Substitutions in a minibinder against a Poaceae lipocalin-domain protein

The target is a lipocalin/cytosolic fatty-acid binding domain-containing protein from Poaceae.

Target sequence: MAMRVVRDLDLERYAGRWYEIACFPSTFQPKTGTNTRATYTLNPDGTVKVLNETWTDGRRGHIEGTAWRADPASDEAKLKVRFYVPPFLPIIPVTGDYWVLHIDGDYQYALVGQPSRKYLWILCRQPHMDEAVYNELVERAKEEGYDVSKLRKTAHPDPPPESEESPRDGGMWWIKSIFGK

Starting binder sequence: MDYREMAEEIVERVEKEEGVKLTEKQIEDLEEFVKIIAQRYLSMIPVDDEDLLYEVAYRVFKYVVEQNQ

The two are predicted to dock like this:
Amino acid sequence: MAMRVVRDLDLERYAGRWYEIACFPSTFQPKTGTNTRATYTLNPDGTVKVLNETWTDGRRGHIEGTAWRADPASDEAKLKVRFYVPPFLPIIPVTGDYWVLHIDGDYQYALVGQPSRKYLWILCRQPHMDEAVYNELVERAKEEGYDVSKLRKTAHPDPPPESEESPRDGGMWWIKSIFGK
Amino acid sequence: MDYREMAEEIVERVEKEEGVKLTEKQIEDLEEFVKIIAQRYLSMIPVDDEDLLYEVAYRVFKYVVEQNQ
Repeated sequence: MAMRVVRDLDLERYAGRWYEIACFPSTFQPKTGTNTRATYTLNPDGTVKVLNETWTDGRRGHIEGTAWRADPASDEAKLKVRFYVPPFLPIIPVTGDYWVLHIDGDYQYALVGQPSRKYLWILCRQPHMDEAVYNELVERAKEEGYDVSKLRKTAHPDPPPESEESPRDGGMWWIKSIFGK
Repeated sequence: MDYREMAEEIVERVEKEEGVKLTEKQIEDLEEFVKIIAQRYLSMIPVDDEDLLYEVAYRVFKYVVEQNQ
């Protein structure tokens, strides 16, 4: 029943870029998403700035959030992560759990989940992963009670498609449509 | 997911609450906004709760209507 997590996770070493190798996709996720990655920056106060990015149909999407240790007195790698949505009118907080289930000694690949087992991520410092390492992380997730048949690998074309922004991507266009402004 | 149905439900509720009336074009634009919230923002966080999508879209829309009266 209890899910095992990493102990004494070093957030300074964990910081930086992580590429999503595979995940459980959400029902909101577009089928054409590629190049999904996260960038973590450790703040002086001990919180972590989170930048999540993905490319869909040649367009970069991103969202920023903040993470912190759920229990500062615990040695377990259990974090809370909060995003304000939508990013251009950030009035609604959404908070989730971020549990590091496994990380190698060199902080090169990580397995991340959360208490309900609805979400799972396989992360790597590179946009690719040796099959043997991938299979080991999948077995670890299975041992922790995850339905690994739900995993989907993420494509990482190199380079990522160039970002394009449109007025509709910012979300404020509908305000003009509704109110003439 | 039926984004149009959700948008129509939100519009009906807010029109009643705020005494406003939206055109069909404006309802179509709100439908696209609901889709953007789901696919570009909620998809990048650990959420697939339709009730959260409705709450976010409703609260943002109502807030905007209130600020422009």

Every complex here is a computed model, and every binding outcome is a prediction rather than a measurement.

The first mutant carries p.Ile36Lys in binder helix 2, where the isoleucine rests against target Trp173. Predicted affinity is about the same, so the starting design remains the running best. The lysine lies against target Trp174 instead, and its aliphatic stem may replace one modest nonpolar contact with another.

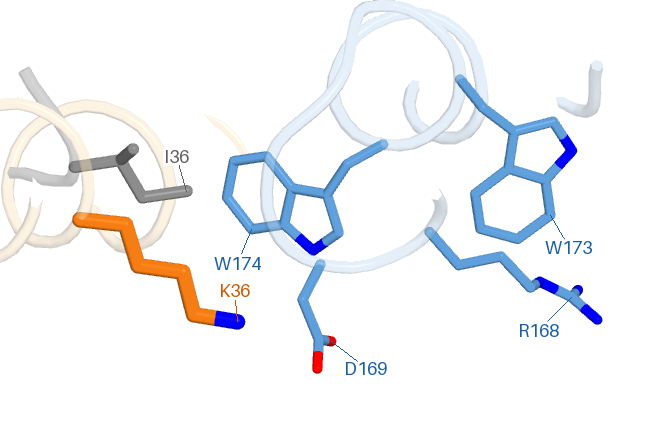
The p.Ile36Lys site with target Arg168, Asp169, Trp173 and Trp174; in close-ups the old side chain is gray, the new one orange and target residues blue. Throughout, dashed lines are the polar contacts of just the one model drawn; the text goes by what most predictions agree on, which may be fewer bonds.

Next, p.Val47Leu is paired with p.Val64Tyr. Binder Val47, in the loop between helices 2 and 3, touches target Val94 and hydrogen-bonds through its backbone to Tyr119. Binder Val64, in helix 3, meets target Trp174, Ile175 and Phe179. The pair is level with the running best by the score and is set aside. Both new residues keep these contacts, and the tyrosine also reaches target Leu89, to no evident advantage.

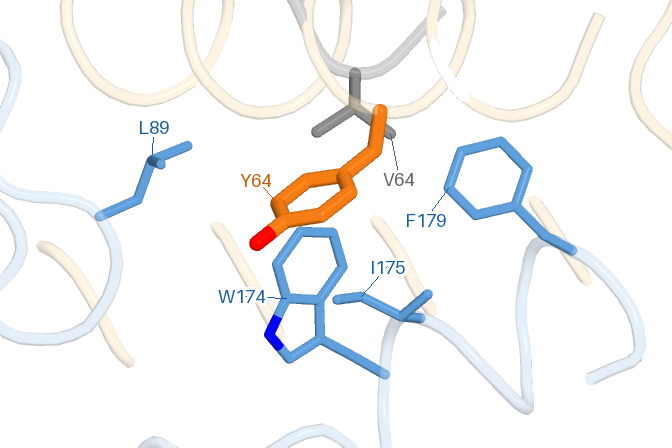
The p.Val64Tyr site with target Leu89, Trp174, Ile175 and Phe179.

Another mutant combines p.Ala38Ile and p.Asp48Leu. Binder Ala38, in helix 2, sits against target Phe28. In the binder loop, Asp48 touches target Ser26 and Thr27, forms a salt bridge with Lys118 and hydrogen-bonds to Tyr119. The combination is predicted to diminish binding and is dropped. The mutant cannot be placed reliably on the target, so its contacts are unknown. Crowding at binder position 38 and loss of the carboxylate are both plausible causes.

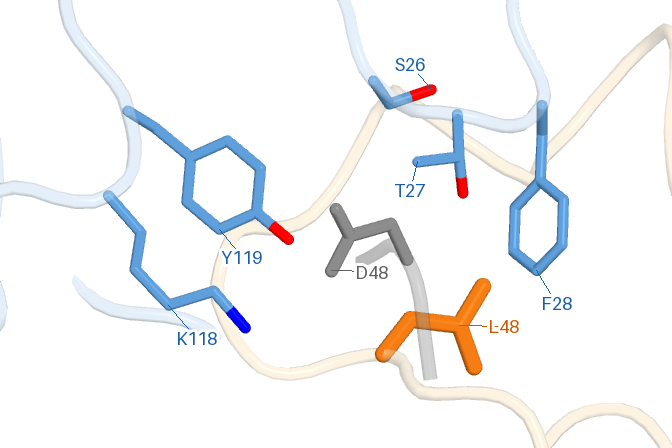
The p.Asp48Leu substitution, overlaid on the earlier design's pose, with target Ser26, Thr27, Phe28, Lys118 and Tyr119.

With p.Val47Ser, a small polar residue replaces the loop valine that contacts target Val94 and Tyr119. Predicted affinity hardly moves, and valine stays. Serine gives up the Val94 contact but holds the backbone hydrogen bond to Tyr119. Leucine holds it too, which suggests that the main chain matters more here than the side chain.

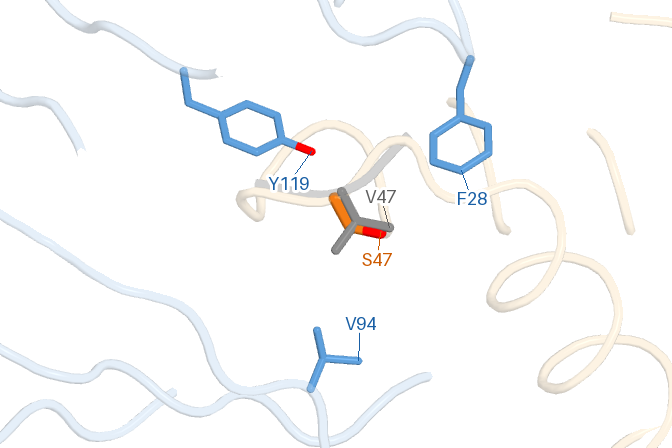
The p.Val47Ser site with target Phe28, Val94 and Tyr119.

In helix 2, p.Gln26Leu replaces a glutamine that lies against target Ile178 and hydrogen-bonds to its backbone. The mutant is comparable by the score and is not kept. Leucine still touches Ile178 but cannot form the bond, and binder Val64 and Val65 lose target Phe179. These interactions appear to contribute little on balance.

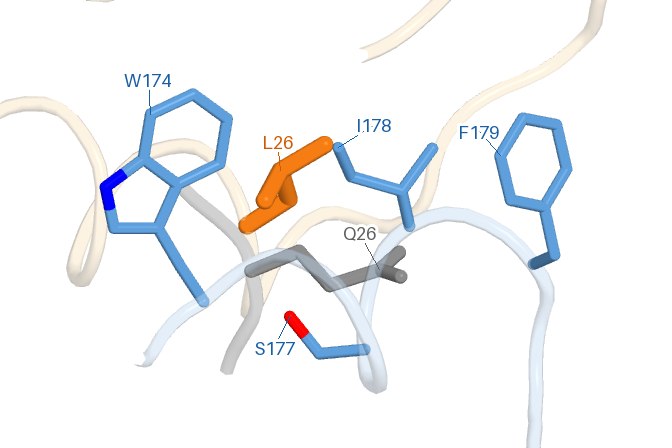
The p.Gln26Leu site with target Trp174, Ser177, Ile178 and Phe179.

The substitutions p.Ile45Val and p.Phe61Val come together. Binder Ile45, at the end of helix 2, contacts Ile63, Phe83 and Val94 on the target's strands, while binder Phe61, in helix 3, meets target Trp174 and Ile178. No real change in binding is predicted, and the running best stands. Binder Val45 loses target Ile63, and binder Val61 trades its partners for target Phe179. Both remain hydrophobic, which may preserve enough packing.

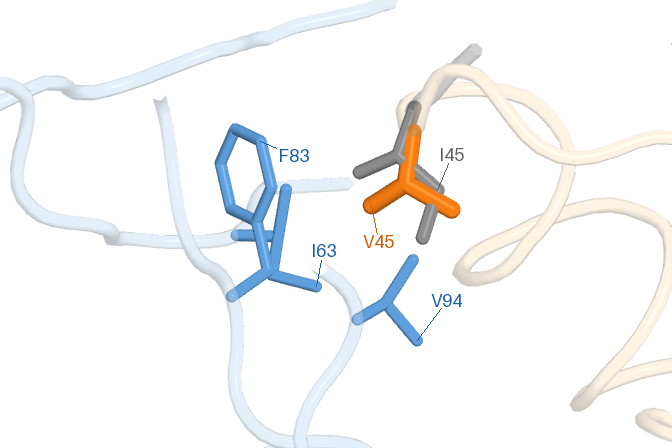
The p.Ile45Val site with target Ile63, Phe83 and Val94.

The mutant p.Asp29Val alters a helix 2 aspartate that hydrogen-bonds to target Ser177. Predicted affinity is similar, so the aspartate remains. Valine nestles against target Trp174, Ser177 and Ile178, and this packing perhaps offsets the missing hydrogen bond.

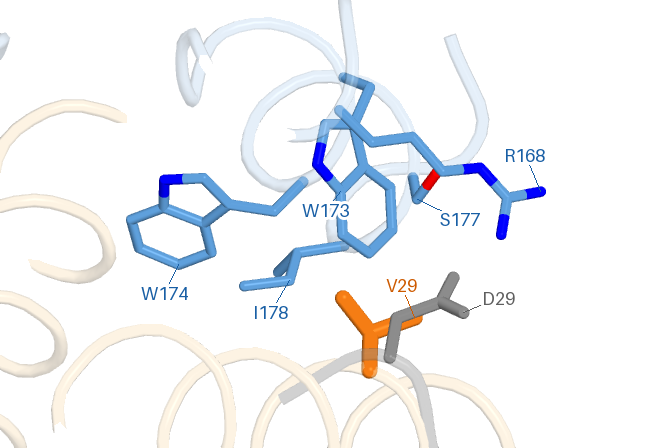
The p.Asp29Val site with target Arg168, Trp173, Trp174, Ser177 and Ile178.

Back at binder position 26, p.Gln26Asn shortens the side chain that reaches the backbone of target Ile178. By the score it is roughly a tie, and glutamine stays. Asparagine makes no lasting contact with the target. Taken with the leucine result, this suggests that little depends on this position.

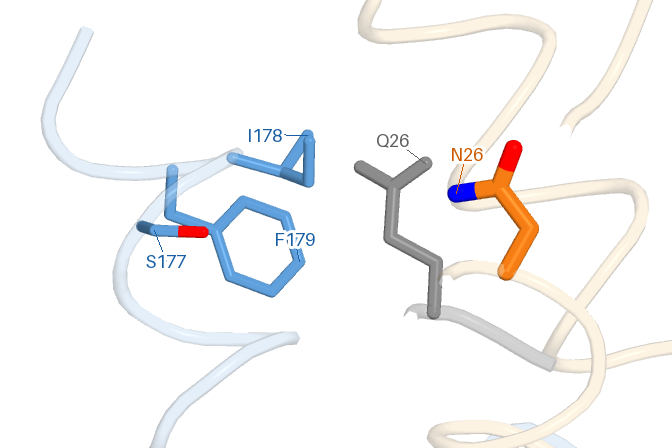
The p.Gln26Asn site with target Ser177, Ile178 and Phe179.

Just after helix 2, p.Pro46Ala replaces a loop proline lying against target Tyr119 and Trp121. Predicted affinity is higher, and this mutant becomes the running best. Alanine keeps both contacts and adds a backbone hydrogen bond to Tyr119. Elsewhere, binder Tyr41 gains target Ile63 and binder Glu50 gains target Phe28. Proline restricts the backbone and lacks an amide hydrogen, so removing its ring probably lets the loop settle more comfortably.

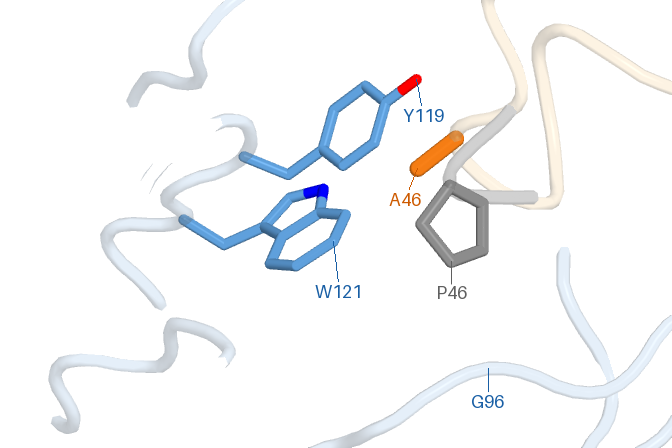
The p.Pro46Ala site with target Gly96, Tyr119 and Trp121.

In helix 3, p.Val60Ala trims a valine that contacts target Pro86, Leu89 and Trp174. The substitution is predicted to boost binding and is carried forward. Alanine only grazes those residues and target Ile92, so the contacts do not explain the gain. Its greater helix propensity, or relief of crowding, may be responsible.

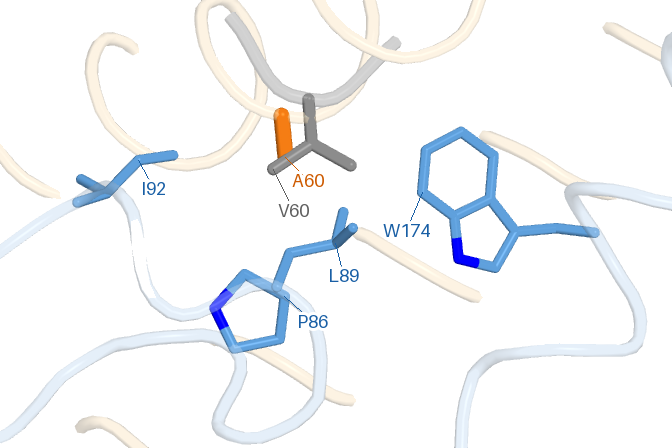
The p.Val60Ala site with target Pro86, Leu89, Ile92 and Trp174.

The single substitution p.Asp48Tyr revisits the loop aspartate, which pairs with target Lys118, hydrogen-bonds to Tyr119 and touches Ser26 and Thr27. This mutant is inferior by the score and is discarded. Tyrosine hydrogen-bonds to target Ser26, leans on Phe28 and keeps the backbone bond to Tyr119. However, the salt bridge and the side-chain bond to Tyr119 disappear, and binder Leu42 loses target Phe28. A compact carboxylate seems to suit this polar spot, consistent with the earlier mutant carrying leucine here.

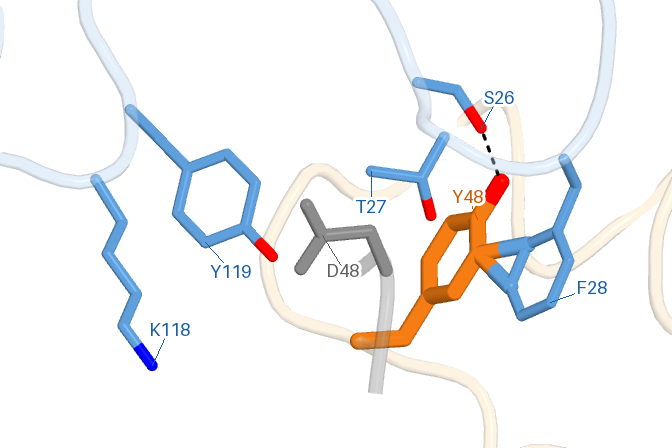
The p.Asp48Tyr site with target Ser26, Thr27, Phe28, Lys118 and Tyr119.

Two helix 3 substitutions follow, p.Leu53Phe and p.Tyr63Met. The leucine touches target Phe28, and the tyrosine touches target Leu89 and Ile91. Predicted affinity is far lower, and neither is kept. Binder Phe53 still meets target Phe28, binder Met63 holds only target Ile91, and binder Ala46 loses its backbone bond to target Tyr119. Extra bulk may displace the binder loop, or methionine may cover the target loop less well; the two effects cannot be separated.

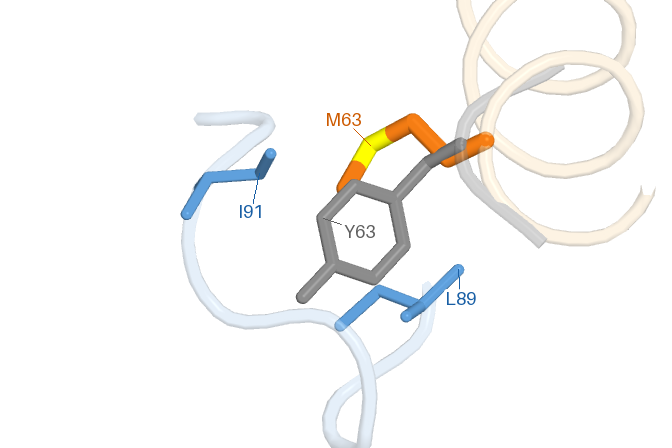
The p.Tyr63Met site with target Leu89 and Ile91.

With p.Phe61Ala, a methyl group replaces the helix 3 side chain that now rests on target Ile178. This is predicted to diminish binding, so phenylalanine stays. Alanine merely brushes target Trp174, and several other contacts lapse, including that of binder Tyr63 with target Ile91. Valine is tolerated here in an earlier double mutant, so the position probably needs some hydrophobic bulk, though not necessarily a ring.

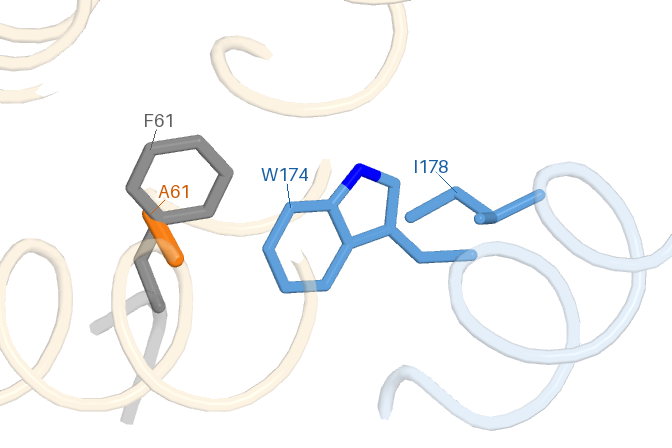
The p.Phe61Ala site with target Trp174 and Ile178.

In helix 2, p.Leu42Lys replaces a leucine in contact with target Phe28 and Val85. The mutant is far inferior by the score and is dropped. Its modelled placement is too uncertain to read contacts from. A likely cause is the cost of burying a charge against two nonpolar side chains.

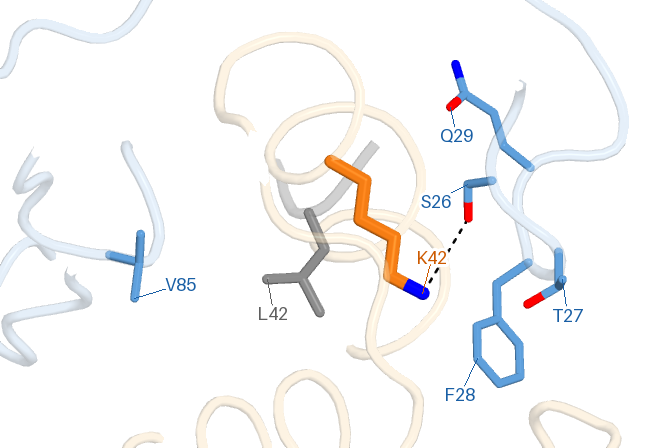
The p.Leu42Lys site with target Ser26, Thr27, Phe28, Gln29 and Val85.

The next mutant joins p.Asp29Glu with p.Leu42Phe, both in helix 2. The aspartate touches and hydrogen-bonds to target Ser177, and the leucine meets target Phe28 and Val85. The pair is superior by the score, and both substitutions enter the running best. Glutamate keeps the bond and extends to target Ile178, phenylalanine keeps both of leucine's partners, and binder Tyr41 picks up target Phe88. The new ring may fill the nonpolar patch more fully and the longer acid may fit better, but neither is tested alone.

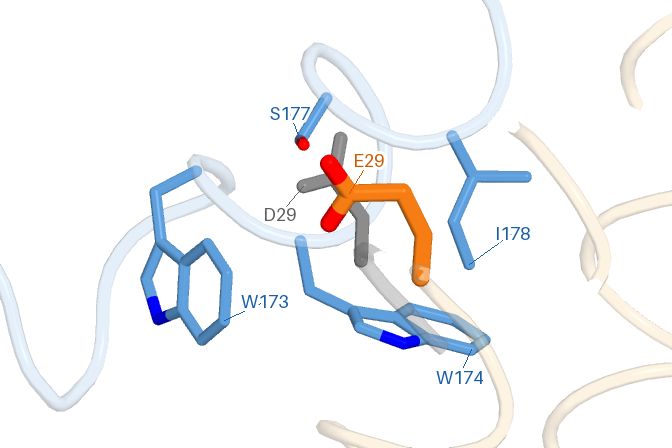
The p.Asp29Glu site with target Trp173, Trp174, Ser177 and Ile178.

The substitution p.Phe33Tyr adds a hydroxyl to a helix 2 ring lying among target Pro86, Phe88 and Trp174. Predicted affinity is lower, and the running best is unchanged. Tyrosine contacts target Trp173 and Trp174 but loses Pro86 and Phe88. The hydroxyl is presumably hard to accommodate beside that nonpolar loop.

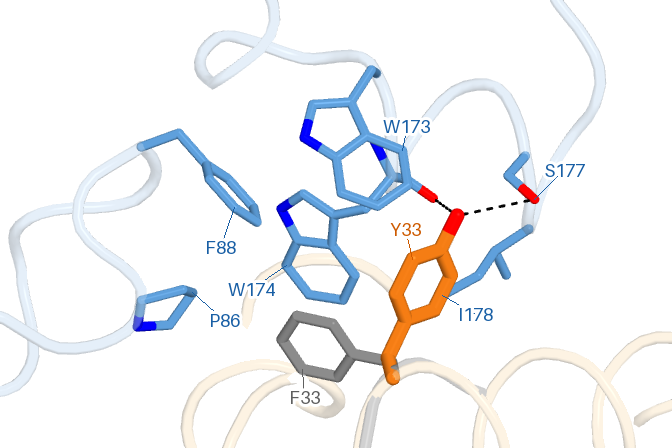
The p.Phe33Tyr site with target Pro86, Phe88, Trp173, Trp174, Ser177 and Ile178.

Also in helix 2, p.Ala38Met is combined with p.Ile45Val. The alanine touches target Phe28, and the isoleucine touches target Ile63, Phe83 and Val94. Together they are predicted to diminish binding sharply and are left behind. Methionine contacts target Phe28, but binder Glu50 and Leu53 both lose it, and binder Val45 loses target Val94. Since Val45 is tolerated in an earlier pairing and Ile38 also appears in a losing mutant, crowding at binder position 38 is the likelier cause, though unproven.

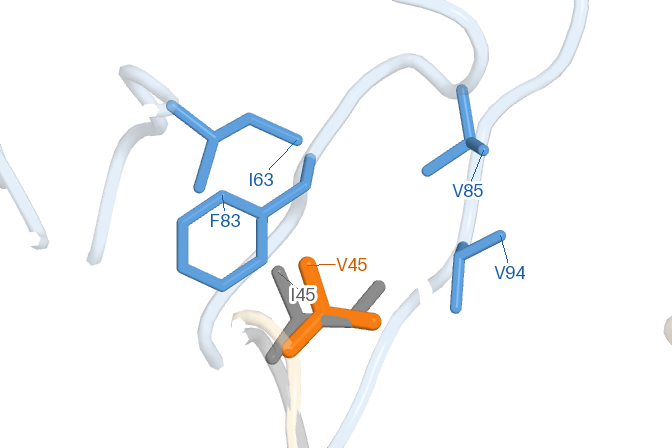
The p.Ile45Val site with target Ile63, Phe83, Val85 and Val94.

In the binder loop, p.Ala46Gly removes the methyl group of an alanine that now contacts target Trp121. Predicted affinity is higher, making this the running best. Glycine only skims target Tyr119 and Trp121, and binder Asp48 loses target Ser26, so added contact is not the explanation. The progression from proline to alanine to glycine suggests that backbone freedom helps this loop fit.

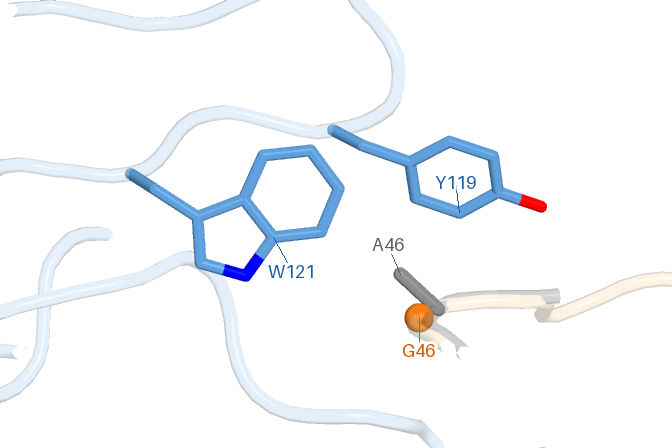
The p.Ala46Gly site with target Tyr119 and Trp121.

This mutant is the best overall, carrying p.Asp29Glu, p.Leu42Phe, p.Pro46Gly and p.Val60Ala relative to the start. Its predicted affinity is far higher than the starting design's, and its interface is modelled with confidence.

Final binder sequence: MDYREMAEEIVERVEKEEGVKLTEKQIEELEEFVKIIAQRYFSMIGVDDEDLLYEVAYRAFKYVVEQNQ

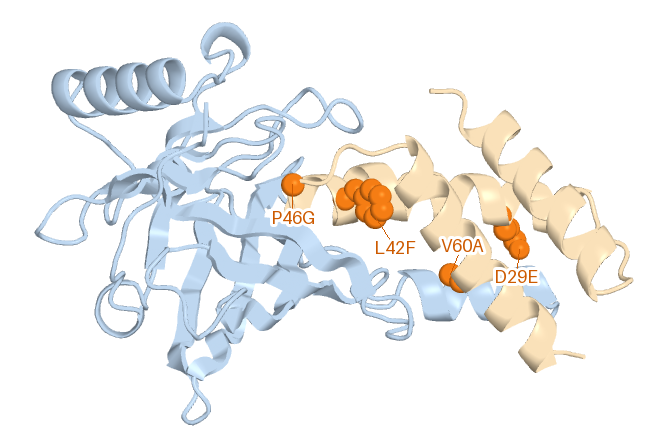
The whole final complex, with the target pale blue, the binder pale orange and side chains that differ from the start as orange spheres.

Against this target, the predictions favor a broad hydrophobic face on two helices, joined by a flexible loop with a polar anchor. Binder Ala38, Phe42, Glu50 and Leu53 surround target Phe28. Binder Phe33, Tyr41, Val56 and Tyr63 cover the target loop from Val85 to Ile92, while binder Met44 and Ile45 lie on the target's strands. Binder Glu29, Phe61 and Val64 meet the target helix around Ile178. The roles of binder Tyr41, Met44, Glu50 and Val56 rest on modelled contacts alone.

On the binder, the favored side chains are a large nonpolar one at 42, phenylalanine over tyrosine at 33, a hydrophobe larger than alanine at 61, and aspartate at 48, where it hydrogen-bonds to target Thr27, Lys118 and Tyr119 in the final model. Smaller residues are preferred at 46 and 60, with glycine and alanine the best of those tried. Positions 26, 36 and 47 appear tolerant. The predictions argue against lysine at 42, proline at 46 and a bulky neutral residue at 48. Less certainly, because the evidence comes from paired substitutions, they also argue against enlarging 38 or 53 beside target Phe28, or giving up the ring at binder position 63.